A nanobody against a Bacillaceae nucleotidyltransferase: side chains at a predicted interface

The surface covered by this binder belongs to a nucleotidyltransferase from Bacillaceae, and it joins one stretch of helix to a strand, with nearby loop and helix residues at the edge. The sequence shown may be one domain of the protein. Enzymes of this broad family transfer nucleotides onto other molecules.

Target sequence: MIIPKNVNDQIVEISQKSPCIKKVVLFGSRAYGDNKERSDIDLAVFAPEISQREWAKFIELIDESLETLLKIDLVLWETAPEKLKEEIKKCHYVLYEK

The helix offers a mixed surface: Gln52 and Arg53 are polar, Ala56 and Ile59 are nonpolar, and Glu60 and Asp63 are acidic. The strand, Ile72 to Val75, offers greasy side chains, the acidic Asp73 and a backbone able to pair with another chain. Leu84 lies at the margin.

The binder is a nanobody, a single antibody domain that binds mainly through three loops, CDR1 to CDR3. Residues are numbered sequentially along each chain.

Starting nanobody: QVQLVESGGGLVQPGGSLRLSCAASGIILKFSLVGWYRQAPGKQRELVARSYRNGPDDYADSVKGRFTISRDNDKSTVYLQMNSLKPEDTAVYYCNIYDLSKGIISASGSWGQGTQVTVSS

In this starting reference, the binder's Leu33 and Tyr52 covered the helix near Gln52, while its Asp58 formed a salt bridge with target Arg53. In CDR3, Tyr98 met Ile59, and Ile104, Ile105 and Ala107 lined the strand, the last two also pairing with its backbone. Structures and outcomes alike are computed here; nothing was measured.

The first design combined three edits: Asp58 to Val in CDR2, and Ile104 to Val and Ser106 to Asn in CDR3. It was predicted to destabilize the complex strongly, and the reference stayed as it was. Asp58 had held target Arg53 by charge, and Ile104 had rested on Asp73, Val75 and Leu84; Ser106 had made only slight contact. The model found no reliable placement for the edited binder. Loss of the charge pair may have contributed, but the three edits cannot be separated.

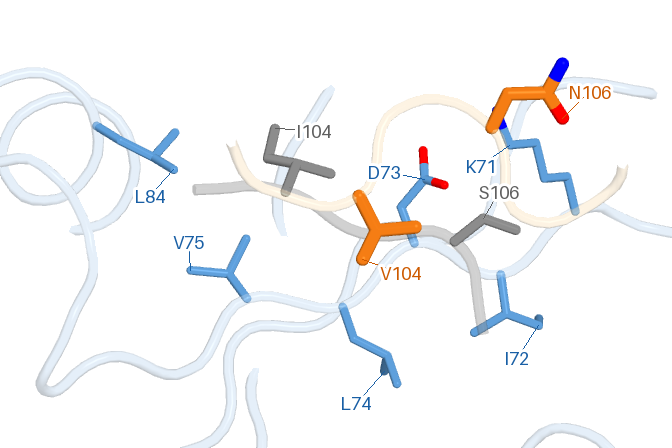
Ile104 to Val and Ser106 to Asn in the binder, laid onto the earlier pose, with the old side chains in gray, the new ones in orange and target residues including Asp73, Val75 and Leu84 in blue. Throughout, dashed lines are the polar contacts of just the one model drawn; a bond that most other predictions lack is treated as absent in the text.

The next design carried one edit, Leu33 to Ile in CDR1. This was predicted to stabilize the complex, and it became the reference. Both side chains lay against the target's Gln52 and Ala56, and both are nonpolar and equal in size. The branched shape of Ile may suit the spot better, but the contacts themselves do not explain the gain.

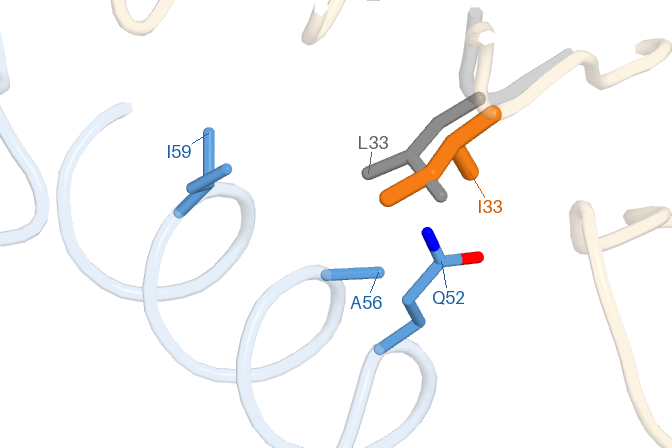
Leu33 to Ile in the binder, beside target residues Gln52 and Ala56.

Two edits followed together: Arg53 to Val in CDR2 and Gly103 to Pro in CDR3. The pair was predicted to stabilize the complex and was carried forward. The binder's residue 53 kept its backbone hydrogen bond to target Gln52, and Val added side-chain contact there. Pro103 settled against target Pro81, where Gly had made only light contact. Some contacts from Ile33, Ile104 and Ile105 were lost, so the added nonpolar surface probably outweighed them, though neither edit can be credited alone.

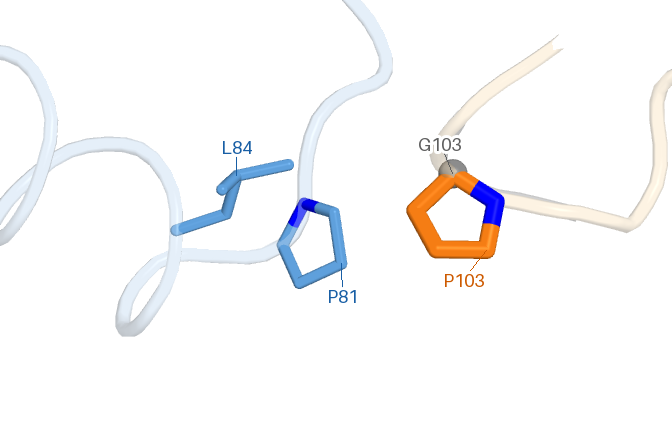
Gly103 to Pro in the binder, near target residues Pro81 and Leu84.

In the following design, Tyr98 in CDR3 became Phe, a change that removes only a hydroxyl group. The edit was predicted to destabilize the complex, and it was dropped. Tyr and Phe both lay against target Ile59, so the listed contacts do not account for the loss. The hydroxyl presumably matters in some way they do not show.

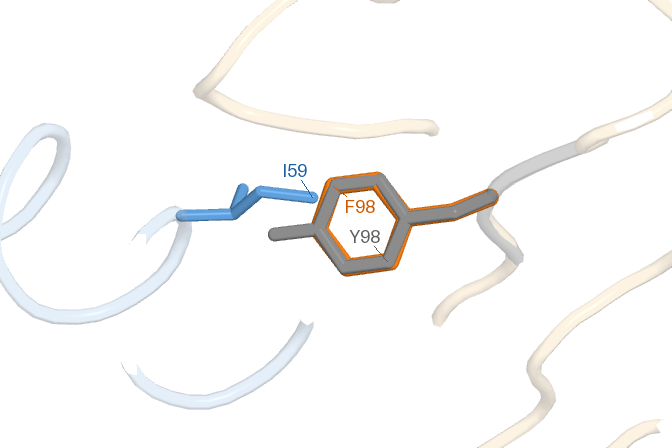
Tyr98 to Phe in the binder, facing target Ile59.

Asp58 in CDR2 was then edited to Leu, alone. The complex was predicted to be destabilized, so Asp58 stayed in the reference. Asp had formed a salt bridge with target Arg53; Leu made no lasting contact with the target. The likely reason is simple: a nonpolar side chain cannot answer the positive charge of Arg.

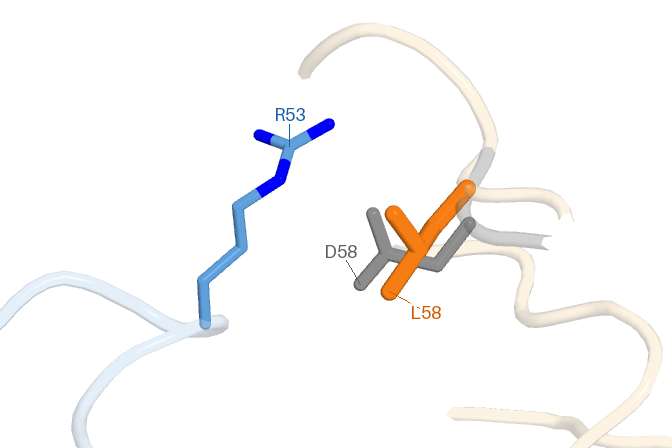
Asp58 to Leu in the binder, next to target Arg53.

Another design paired Tyr52 to Phe in CDR2 with Ile104 to Leu in CDR3. Together they were predicted to destabilize the complex, and neither was kept. Tyr52 had covered both Gln52 and Arg53 of the target, but Phe52 kept only Arg53. Ile104 had rested on Asp73 and Val75; Leu104 exchanged Val75 for Leu74. Poorer contact with Gln52 may have contributed, though the design does not show which edit cost more.

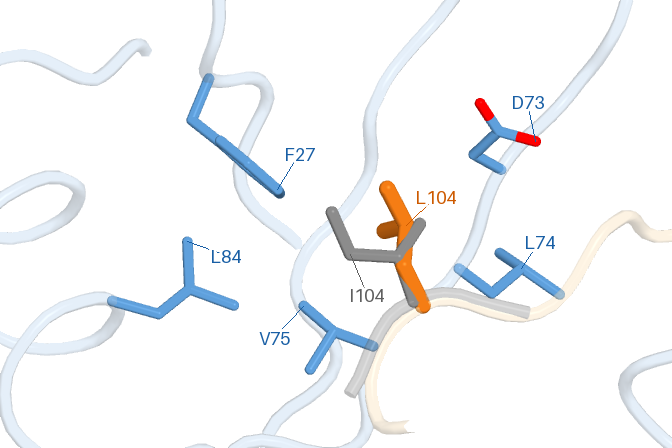
Ile104 to Leu in the binder, with target residues Asp73, Leu74 and Val75.

Leu100, in CDR3, was next edited to Ile. Here too the prediction was a destabilized complex, and Leu100 remained. Either side chain lay against target Gln52, and the binder's Ile33 even regained contact with Ala56. The contacts therefore leave the result unexplained; a small difference in shape between two equally greasy residues is the most that can be suggested.

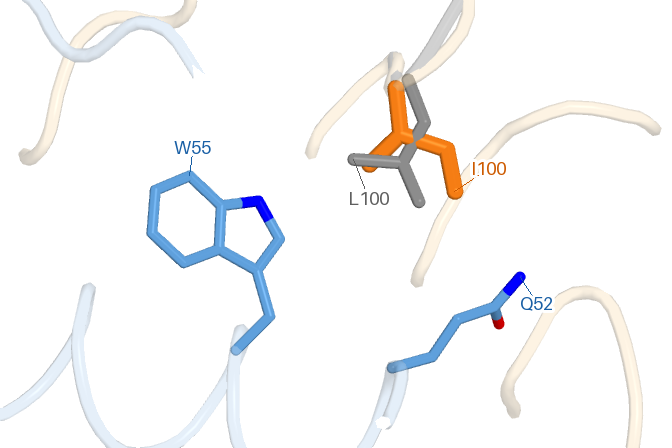
Leu100 to Ile in the binder, near target residues Gln52 and Trp55.

Ser108 to Asn, toward the end of CDR3, was the only edit in the design after that. It was predicted to leave the stability of the complex about unchanged, and the reference was kept. Ser108 had made slight contact with Asp63. Asn108 reached Asp63, Lys71 and Ile72, and its side chain hydrogen-bonded to the backbone of Leu70 and Ile72. Elsewhere, Pro56 lost its backbone hydrogen bond to target Arg53, and Ile104 and Ala107 each lost a contact. Those losses may have offset the new polar bonds.

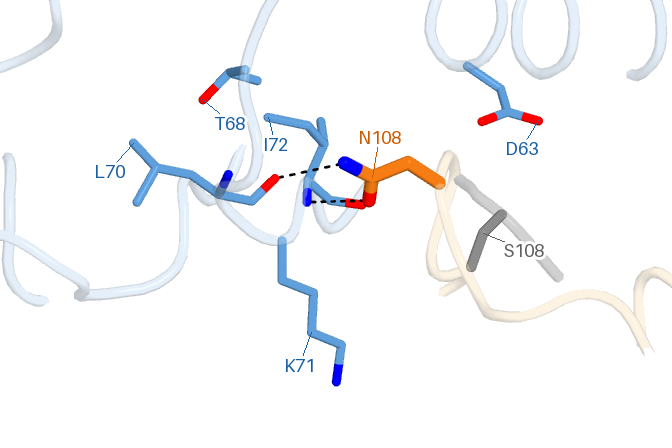
Ser108 to Asn in the binder, with target residues Asp63, Leu70, Lys71 and Ile72.

A three-edit design changed Tyr52 to Asn in CDR2, and Pro103 to Trp and Ala107 to Tyr in CDR3. A large destabilization of the complex was predicted, and all three were set aside. Tyr52 had covered Gln52 and Arg53, Pro103 had met Pro81, and Ala107 had fitted among Asp63, Ile72 and Leu74 while pairing with the backbone of Ile72. With the edits, no dependable pose emerged. Two much larger side chains in CDR3 may have been hard to accommodate, but the edits were not tested apart.

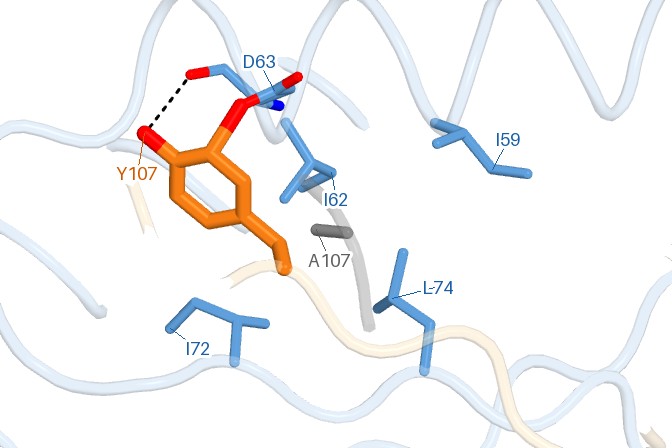
Ala107 to Tyr in the binder, among target residues Asp63, Ile72 and Leu74.

Tyr52 to Leu, Ser106 to Asn and Ala107 to Tyr came next as a group. This design, too, was predicted to destabilize the complex greatly, and the reference did not change. Leu52 kept contact with target Arg53 but not Gln52, and Asn106 touched the strand as lightly as Ser had. Tyr107 lost both the backbone pairing with Ile72 and the close contacts of Ala. Its bulk is a plausible cause, although the grouping leaves the blame shared.

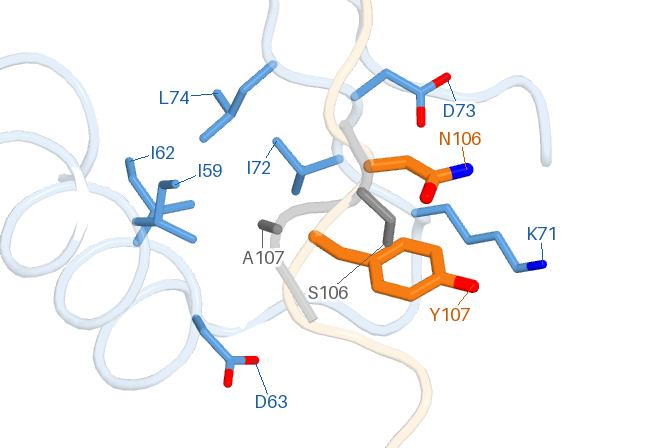
Ser106 to Asn and Ala107 to Tyr in the binder, near target residues Asp63, Ile72, Asp73 and Leu74.

The following design joined Val34 to Ala in CDR1 with Gly55 to Glu and Asp57 to Pro in CDR2. It was predicted to stabilize the complex, and all three edits entered the reference. None of the original residues had touched the target steadily. Glu55 formed a salt bridge with target Arg53, and its side chain hydrogen-bonded to the backbone of Gln52; Pro57 only grazed Arg53, and Ala34 made no steady contact. The new charge pair is a likely contributor, but no design isolated it.

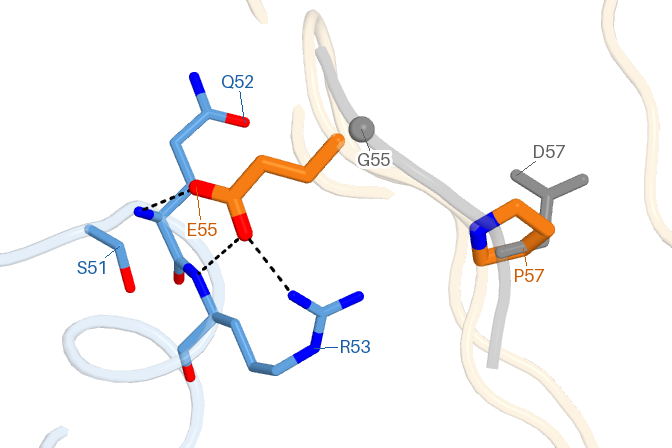
Gly55 to Glu and Asp57 to Pro in the binder, beside target residues Ser51, Gln52 and Arg53.

Arg50 to Glu in CDR2 and Tyr98 to Ser in CDR3 were then combined. The complex was predicted to be strongly destabilized, and both edits were rejected. Arg50 had lain against Ala56 and formed a salt bridge with target Glu60, while Tyr98 had covered Ile59. The edited binder had no trustworthy pose. Glu50 would place negative charge near negative charge, and Ser98 offers little nonpolar surface, so either edit could have done harm.

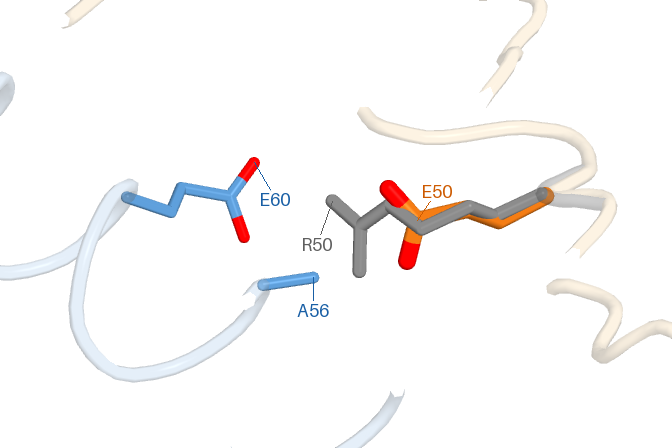
Arg50 to Glu in the binder, laid onto the earlier pose beside target residues Ala56 and Glu60.

Pro56 in CDR2 became Met in a single-edit design. No real change in the stability of the complex was predicted, and Pro56 was retained. Both residues used their backbone to hydrogen-bond to target Arg53. Because that bond does not depend on the side chain, the swap was probably of little consequence.

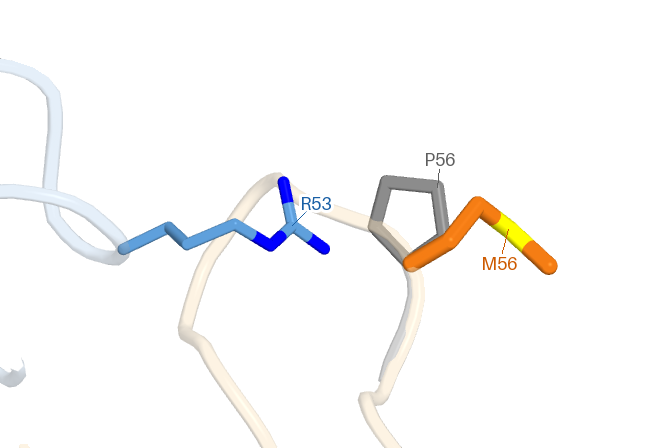
Pro56 to Met in the binder, near target Arg53.

Arg50 was edited again, this time to Ser and by itself. The edit was predicted to destabilize the complex, and Arg50 stayed. Ser50 made no steady contact with the target, so the salt bridge with Glu60 and the cover over Ala56 both disappeared; Ile33 also lost Gln52. A short, uncharged side chain probably could not replace a long, positive one.

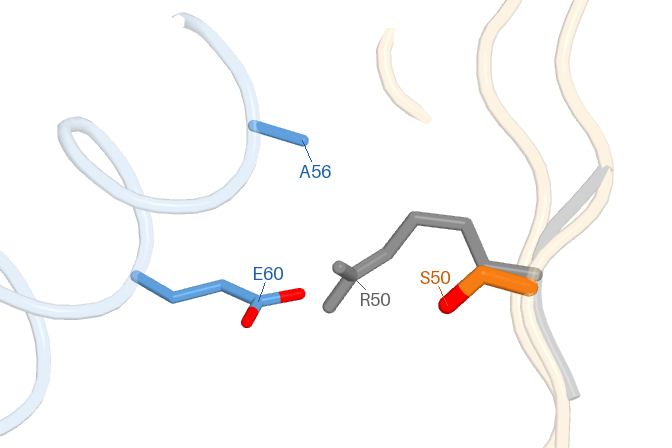
Arg50 to Ser in the binder, with target residues Ala56 and Glu60.

Ile33 to Val in CDR1 and Ile105 to Met in CDR3 formed the next pair. They were predicted to destabilize the complex and were not carried forward. Val33 made only slight contact with Gln52 and Ala56, where Ile had sat firmly. Met105 kept the backbone pairing with Leu74 but lost the side-chain contact. Reduced nonpolar contact at both places fits the result, without showing which mattered more.

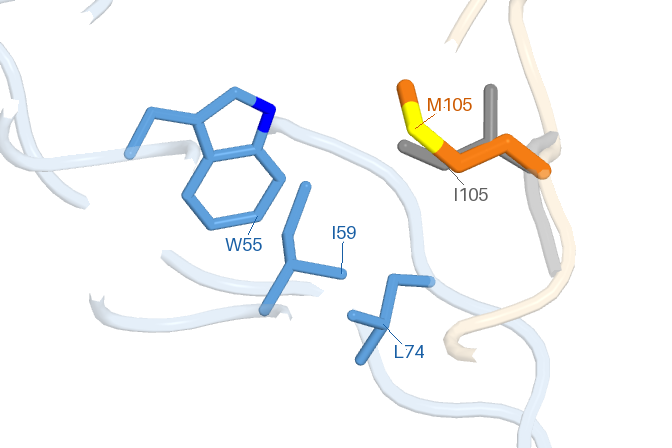
Ile105 to Met in the binder, near target residues Trp55, Ile59 and Leu74.

Tyr52 to Asn and Pro56 to Val, both in CDR2, made up the design that followed. A severe destabilization of the complex was predicted, and the reference held. Asn52 had only slight contact with Gln52 and Arg53, which Tyr had covered well. Val56 preserved the backbone hydrogen bond to target Arg53, and Glu55 gained contact with that residue. Loss of the large aromatic side chain is the likelier cause, though the two edits were not separated.

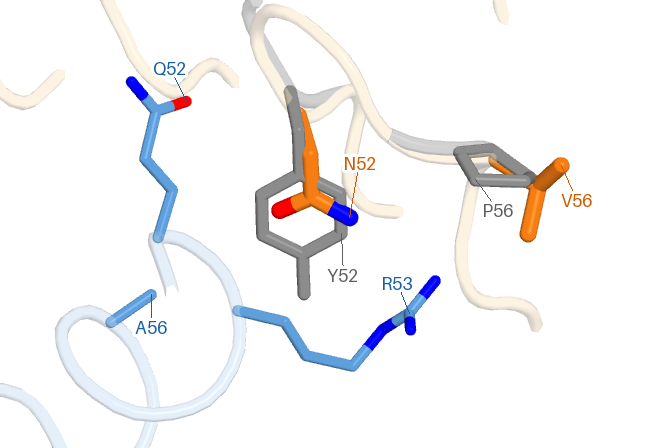
Tyr52 to Asn and Pro56 to Val in the binder, beside target residues Gln52, Arg53 and Ala56.

That was the last design. The best overall was the reference set by the Val34 to Ala, Gly55 to Glu and Asp57 to Pro edits, which also carried Ile33, Val53 and Pro103. Its complex was predicted to be far more stable than the starting one.

Best nanobody: QVQLVESGGGLVQPGGSLRLSCAASGIILKFSIAGWYRQAPGKQRELVARSYVNEPPDYADSVKGRFTISRDNDKSTVYLQMNSLKPEDTAVYYCNIYDLSKPIISASGSWGQGTQVTVSS

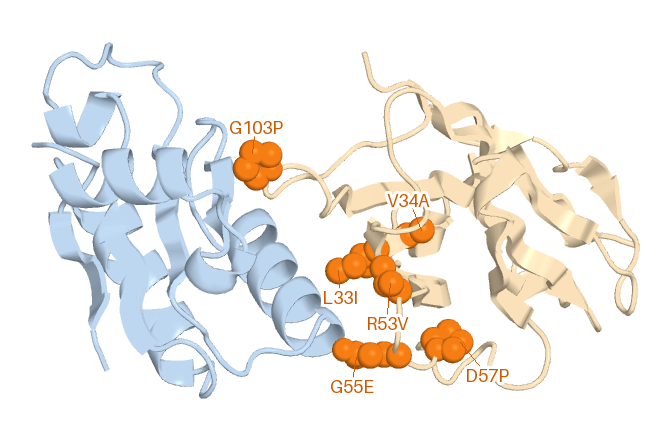
The whole complex, with the target in pale blue, the binder in pale orange and the side chains that differ from the starting nanobody as orange spheres.

For this target, the predictions favor a binder that matches charge along the helix and lays nonpolar side chains on the strand. Position 50 calls for a long, positive side chain to meet Glu60, and position 58 for an acidic one to meet Arg53; single edits support both. Glu55 appears to strengthen the hold on Arg53, but it arrived with two other edits. Position 52 seems to need the broad, aromatic Tyr: Phe, Leu and Asn all appeared in losing designs, though never alone. At position 98, Tyr was favored over Phe despite similar contacts.

Among the nonpolar positions, Ile was preferred to Leu at 33, and Leu to Ile at 100. Ile at 104 and 105 remains the safer choice, since their replacements were tested only in combinations that lost. Val53 and Pro103 improved the complex as a pair. Position 107 probably needs a small residue beside the strand, as Tyr appeared there only in designs that fared much worse. Positions 56 and 108 look more forgiving, with Met and Asn respectively making little difference. The predictions advise against removing or reversing the charge at 50, placing a greasy residue at 58, or crowding 107.